Shaping a nanobody against an Fe2OG dioxygenase domain

How does a binder grip a surface that mixes greasy side chains with exposed backbone? The first want nonpolar cover, while the second wants precisely placed hydrogen-bond partners. That is the problem on this Fe2OG dioxygenase domain-containing protein from Alphaproteobacteria. Every structure and binding effect here is predicted by computation, and none is measured.

Target: MTGQRSLFGPWLPPGLAYAEDAIGFGEEERLIHHIGQTDLAPFRFQQWTGKRRTRSFGWTYDFTTGRFAPADPIPAWLTGCRERAAQFAGIAGEQLVQALLIAYAPGAGIGWHRDRPVFDHVIGLSLGAPATLRLRRRAGPKFERAALPLAPRSIYHLTGEVRHEWEHSIAPMETARWSITFRSLR

Starting nanobody: QVQLQESGGGLVQAGGSLRLSCAASGRLDSMYSMGWFRKAPGKEREFVAAIKLSNGIIYYADSVKGRFAFSRDNAKNTVYLQMNSLKPEDTAVYYCVALSRLPLGGGMTKWTNYWGQGTQVTVSS

Numbering is sequential along each chain, with no antibody scheme. Initially, the nanobody's framework and binding loops (CDRs) meet a target loop carrying L7, F8 and W11, while CDR3 also reaches the strand at Y18 and the helix at F88. Every swap is in the binder, and each candidate is built on and compared with the best design so far, the incumbent.

1. Is the predicted effect on affinity of S to V at position 33, T to I at 112 and N to S at 113 positive, negative or null? Result: positive, and this becomes the incumbent. In CDR1, V33 trades a hydrogen bond to the target's L7 backbone for nonpolar contact with W11, keeping F8. In CDR3, I112 settles against target A17, while S113 only skims the loop. Better nonpolar cover may help, but no swap is isolated.

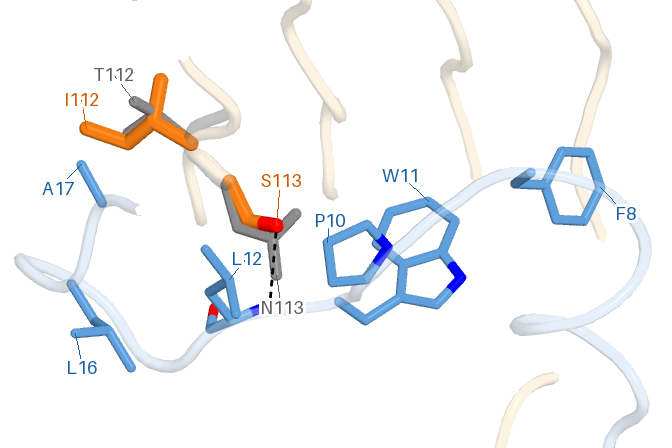
Binder swaps N to S at 113 and T to I at 112 with target F8, P10, W11, L12, L16 and A17, showing old side chains in gray, new in orange and target residues in blue. Each close-up shows one of several predicted models, with close polar atoms joined by dashes; a bond that most other predictions lack is treated as absent in the text.

2. Would dropping L to D at position 104 from the panel mean missing a better predicted binder? Result: no, predicted binding declines sharply. This CDR3 leucine rests against target F88, which aspartate hardly reaches. A short, charged side chain is probably poor cover for that ring.

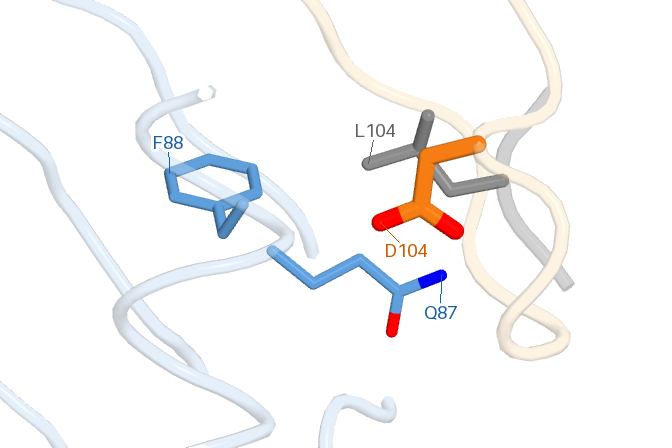
L to D at 104, with target Q87 and F88.

3. Assume S to Q at position 113 is introduced. Is binding predicted to drop? Result: yes. Glutamine hydrogen-bonds to the target backbone at F8, P10 and L12, yet binder F47 loses target Q4 and binder L99 loses W11. New hydrogen bonds may not repay the rearrangement around them.

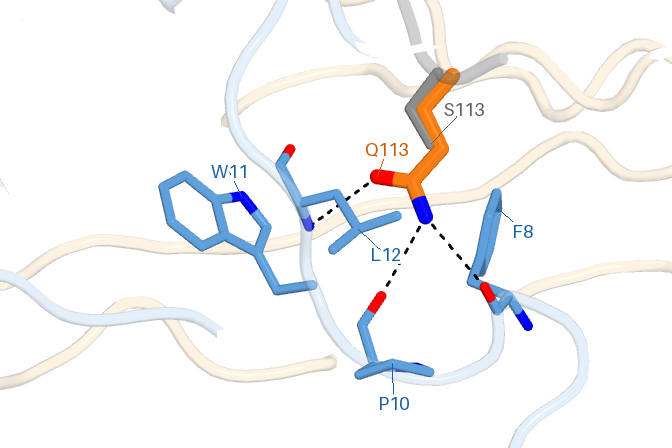
S to Q at 113, with target F8, P10, W11 and L12.

4. Is the candidate with Y to L at position 59, G to S at 106 and S to Y at 113 predicted to bind worse than the incumbent? Result: yes, worse. L59 in CDR2 keeps target L7, and S106 stays peripheral. Y113 bonds to the target loop's backbone, but binder L99 and I112 lose their contacts. Bulk at 113 is a possible cause.

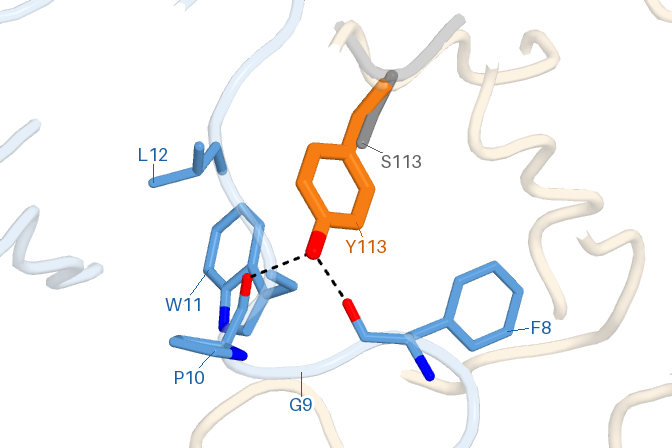
S to Y at 113, with target F8 through L12.

5. Do Y to K at position 32, G to S at 105 and K to R at 110 weaken or strengthen the modelled grip? Result: they weaken it greatly, leaving no reliable binding pose. Binder K110, in CDR3, lies against target A17 and F88 and hydrogen-bonds to the F88 backbone. Arginine keeps the charge but may not fit, though either other swap could be responsible.

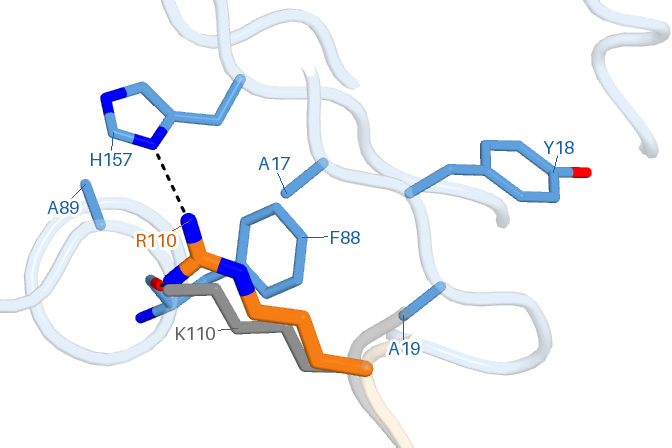
K to R at 110, with target A17, Y18, A19, F88 and A89.

6. Are L to I at position 99, G to N at 105 and S to A at 113 bad news for predicted binding? Result: yes. In CDR3, I99 loses target W11 and only grazes F8, while N105 adds little. A113 touches target L12 but has no hydroxyl to offer. Blame cannot be divided.

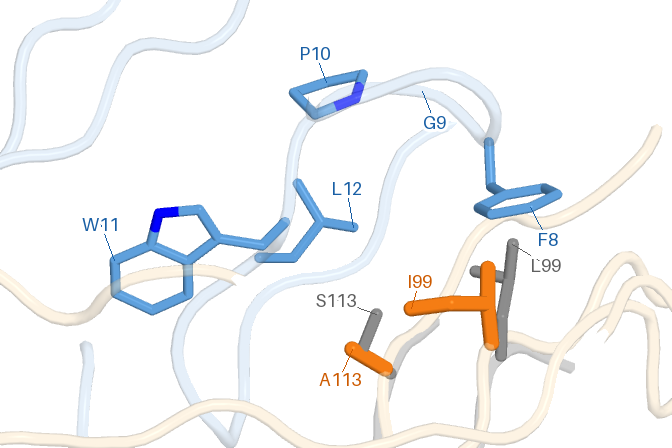
S to A at 113 and L to I at 99, with target F8 through L12.

7. What sign does the computed effect on binding take for M to I at position 31, Y to D at 59 and T to I at 109? Result: positive, and all are carried into a new incumbent. D59 keeps target L7 and adds a hydrogen bond to Q4. I31 makes no steady contact and I109 stays marginal, so D59 is the likeliest contributor, though it is not tested alone.

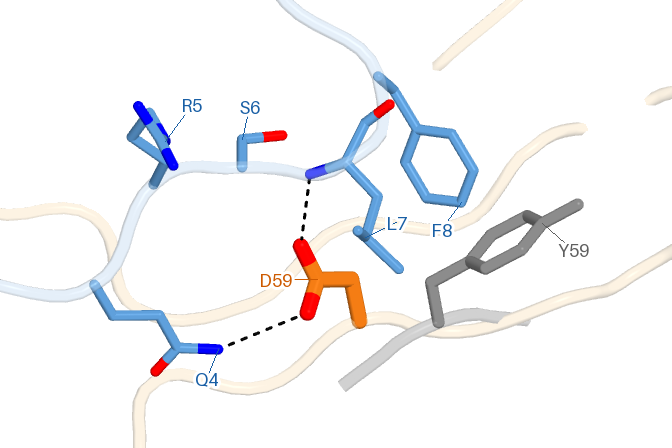
Y to D at 59, with target Q4 through F8.

8. Would skipping L to A at position 99, W to M at 111 and I to Q at 112 forfeit a predicted gain? Result: no, modelled binding is about the same, and the incumbent stays. A99 keeps target F8, and Q112 keeps A17. Binder 111, in CDR3, still pairs backbone to backbone with target Y18, a bond that needs no particular side chain.

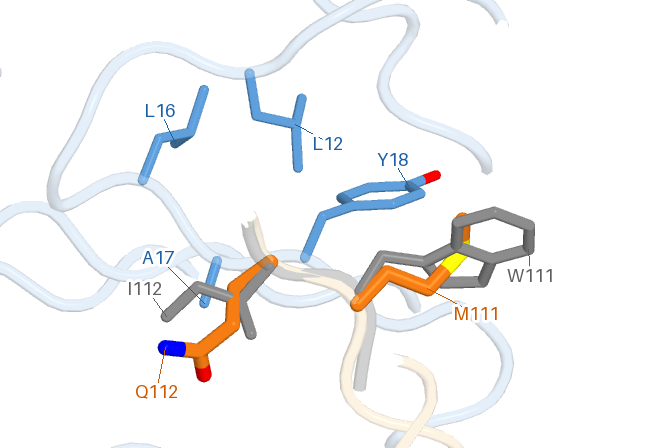
W to M at 111 and I to Q at 112, with target L12, L16, A17 and Y18.

9. Suppose M to N at position 108, W to K at 111 and I to Q at 112 are introduced. Is binding predicted to drop? Result: yes, steeply. Binder M108, in CDR3, nestles among target A19, A22, R84 and F88. Asparagine gives up that fit for a hydrogen bond to the D21 backbone. Since Q112 appears harmless in candidate 8, the emptied pocket is the leading suspect, although K111 may contribute.

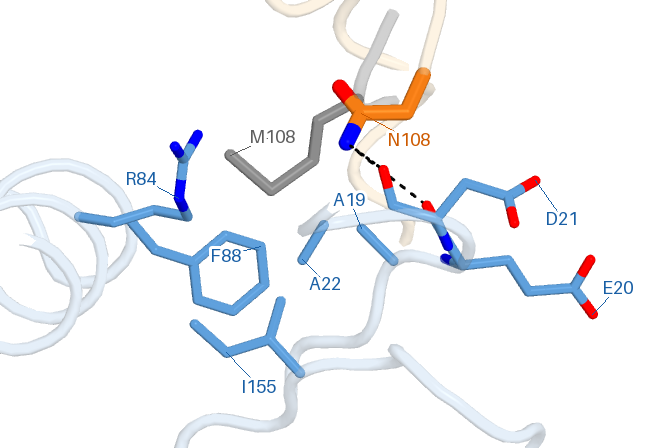
M to N at 108, with target A19 through A22, R84, F88 and I155.

10. Is the candidate with L to D at position 99 a worse predicted binder than the incumbent? Result: no, it is better and takes over. D99 releases target F8 but remains against W11, while binder W111 gains target L12. The contacts do not explain why a charge helps here; the target loop may settle differently.

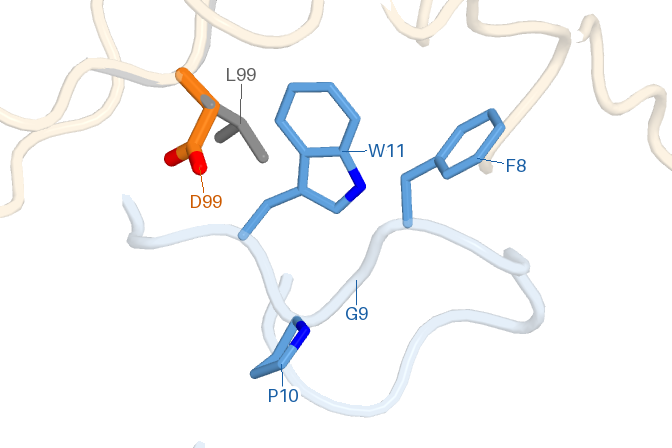
L to D at 99, with target F8 through W11.

11. Do A to D at position 50, L to I at 104 and G to A at 106 loosen or tighten the predicted grip? Result: they loosen it greatly. I104 preserves leucine's contacts with target Q87 and F88, and A106 has no steady partner. In CDR2, D50 largely loses the contact alanine makes with target W11, and binder V33 loses F8. Charge at 50 may disturb this nonpolar patch, but it is not isolated.

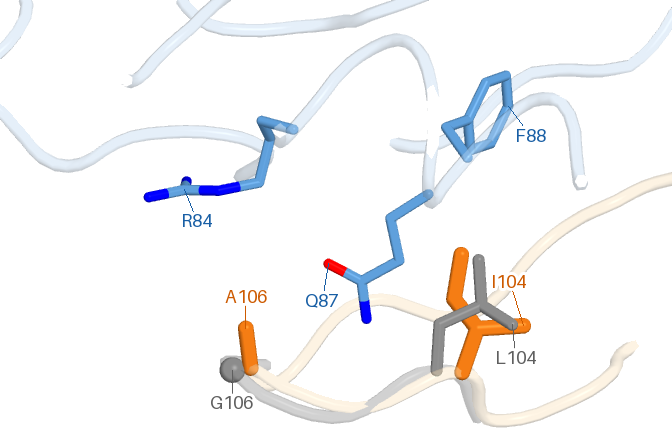
L to I at 104 and G to A at 106, with target R84, Q87 and F88.

12. Are A to I at position 98, G to W at 106 and K to W at 110 bad news for modelled binding? Result: yes, very bad, with no trustworthy pose. All add bulk to CDR3, and tryptophan cannot reproduce lysine's slender reach to target F88. Crowding is plausible but unproven.

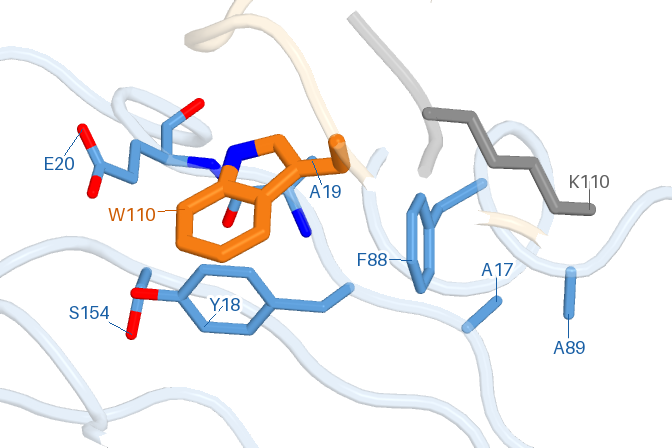
K to W at 110, laid onto the incumbent's pose, with target A17 through E20, F88 and A89.

13. Is the predicted effect of S to G at position 113 on affinity positive, negative or null? Result: strongly negative, and the complex can no longer be placed with confidence. In this incumbent, binder S113 touches target L12 and hydrogen-bonds to its backbone. Glycine removes the side chain and adds flexibility, and either could matter.

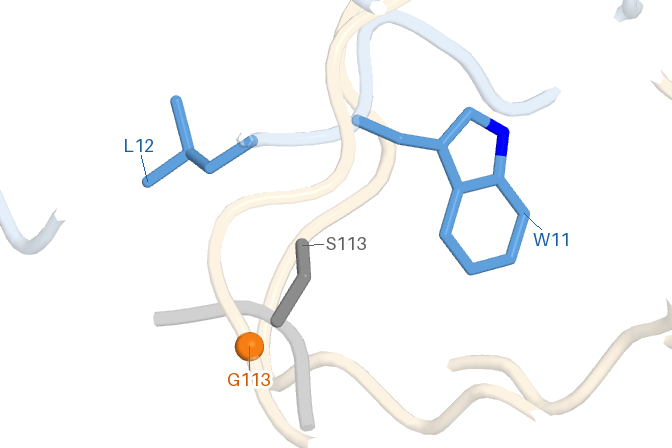
S to G at 113, laid onto the incumbent's pose, with target W11 and L12.

14. Would leaving out D to V at position 59, K to L at 110 and I to W at 112 mean missing a better predicted binder? Result: no, predicted binding falls heavily and the pose is uncertain. Binder D59 now hydrogen-bonds to target S6 and the L7 backbone, and K110 to the F88 backbone. Nonpolar side chains cannot supply such bonds, though bulky W112 may also interfere.

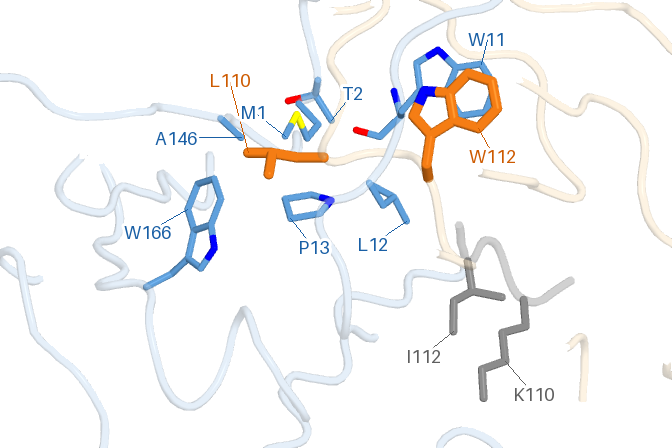
K to L at 110 and I to W at 112, laid onto the incumbent's pose, with target W11, L12, P13, A146 and W166.

15. Assume A to K at position 98, D to E at 99 and G to H at 106. Is binding expected to drop? Result: yes, by a large margin. H106 gains target R84, but K98 finds no partner and the longer E99 loses W11. Keeping the charge at 99 does not keep its contact in this combination.

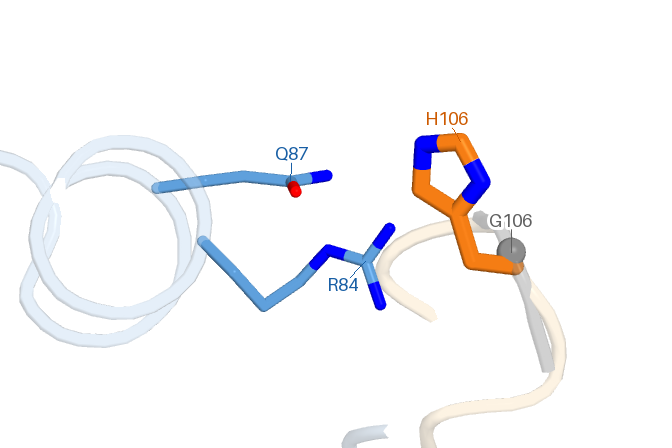
G to H at 106, with target R84 and Q87.

16. Is the candidate with I to W at position 57 predicted to bind worse than the incumbent? Result: yes, worse. This CDR2 residue moves from target F8 to L7, and framework R45 loses target P14 and its salt bridge with E161. The large ring may shift the whole interface.

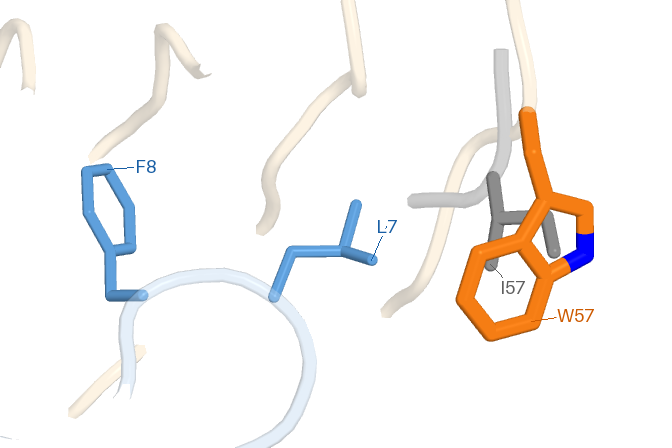
I to W at 57, with target L7 and F8.

17. Do K to I at position 52, W to L at 111 and S to N at 113 weaken or strengthen the computed grip? Result: they weaken it. In CDR2, I52 touches target L7 instead of F8. L111 retains target Y18 but loses P10 and L12, while N113 keeps serine's contacts. Thinner cover over the target loop may be the cost.

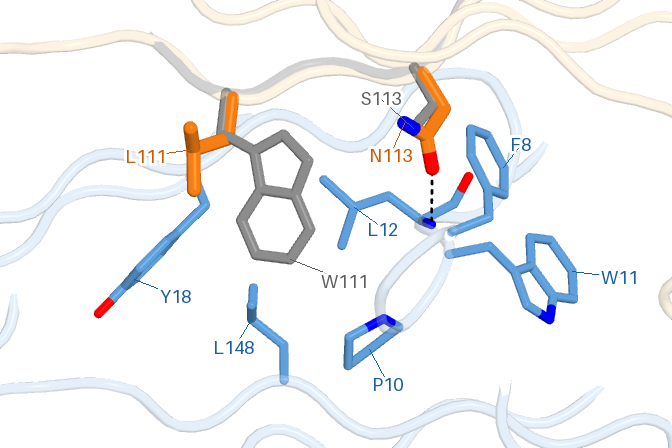
W to L at 111 and S to N at 113, with target F8, P10, W11, L12 and Y18.

18. Are G to F at position 106, G to S at 107 and S to N at 113 bad news for predicted binding? Result: yes, severely, with no dependable pose. These CDR3 glycines make almost no contact, so their value may lie in letting the loop turn between binder L104 and M108. The swaps are not separated.

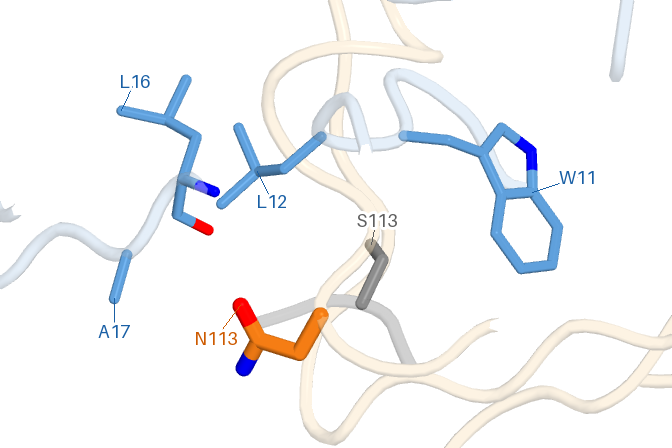
S to N at 113, laid onto the incumbent's pose, with target W11, L12, L16 and A17.

The best design is candidate 10, which also carries the swaps of candidates 1 and 7. It is predicted to bind far better than the start, with a confidently modelled interface.

Final nanobody: QVQLQESGGGLVQAGGSLRLSCAASGRLDSIYVMGWFRKAPGKEREFVAAIKLSNGIIDYADSVKGRFAFSRDNAKNTVYLQMNSLKPEDTAVYYCVADSRLPLGGGMIKWISYWGQGTQVTVSS

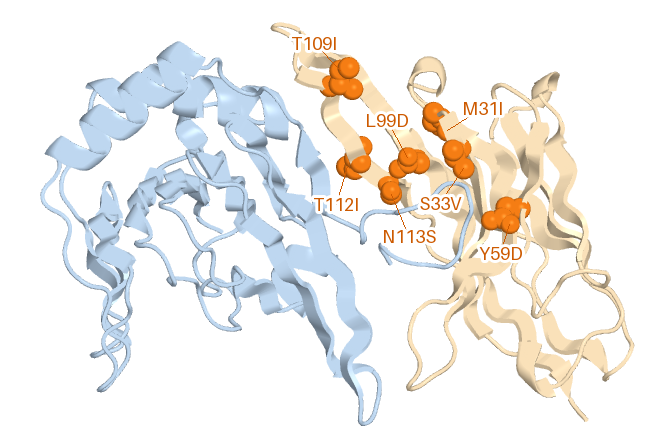
The whole final complex, with the target pale blue, the binder pale orange and side chains that differ from the start as orange spheres.

What does this target want? At its helix, the predictions favor nonpolar side chains: binder L104 against target F88, and M108 in the adjoining pocket, with K110 reaching the F88 backbone. Along the strand, binder 111 pairs with the backbone of target Y18, and as tryptophan it also covers P10 and L12.

Around target F8 and W11, the predictions favor compact nonpolar residues at binder 33, 50 and 57, supported by framework F37. Short polar side chains suit the edges: binder D59 at target S6 and L7, S113 at L12, and D99 beside W11, whose benefit remains unexplained. Framework R45 adds a salt bridge to target E161.

Single swaps argue against aspartate at binder 104, tryptophan at 57, and glutamine or glycine at 113. Combined swaps suggest, less firmly, leaving M108, K110 and the glycines at 105 to 107 alone, and keeping charge away from position 50.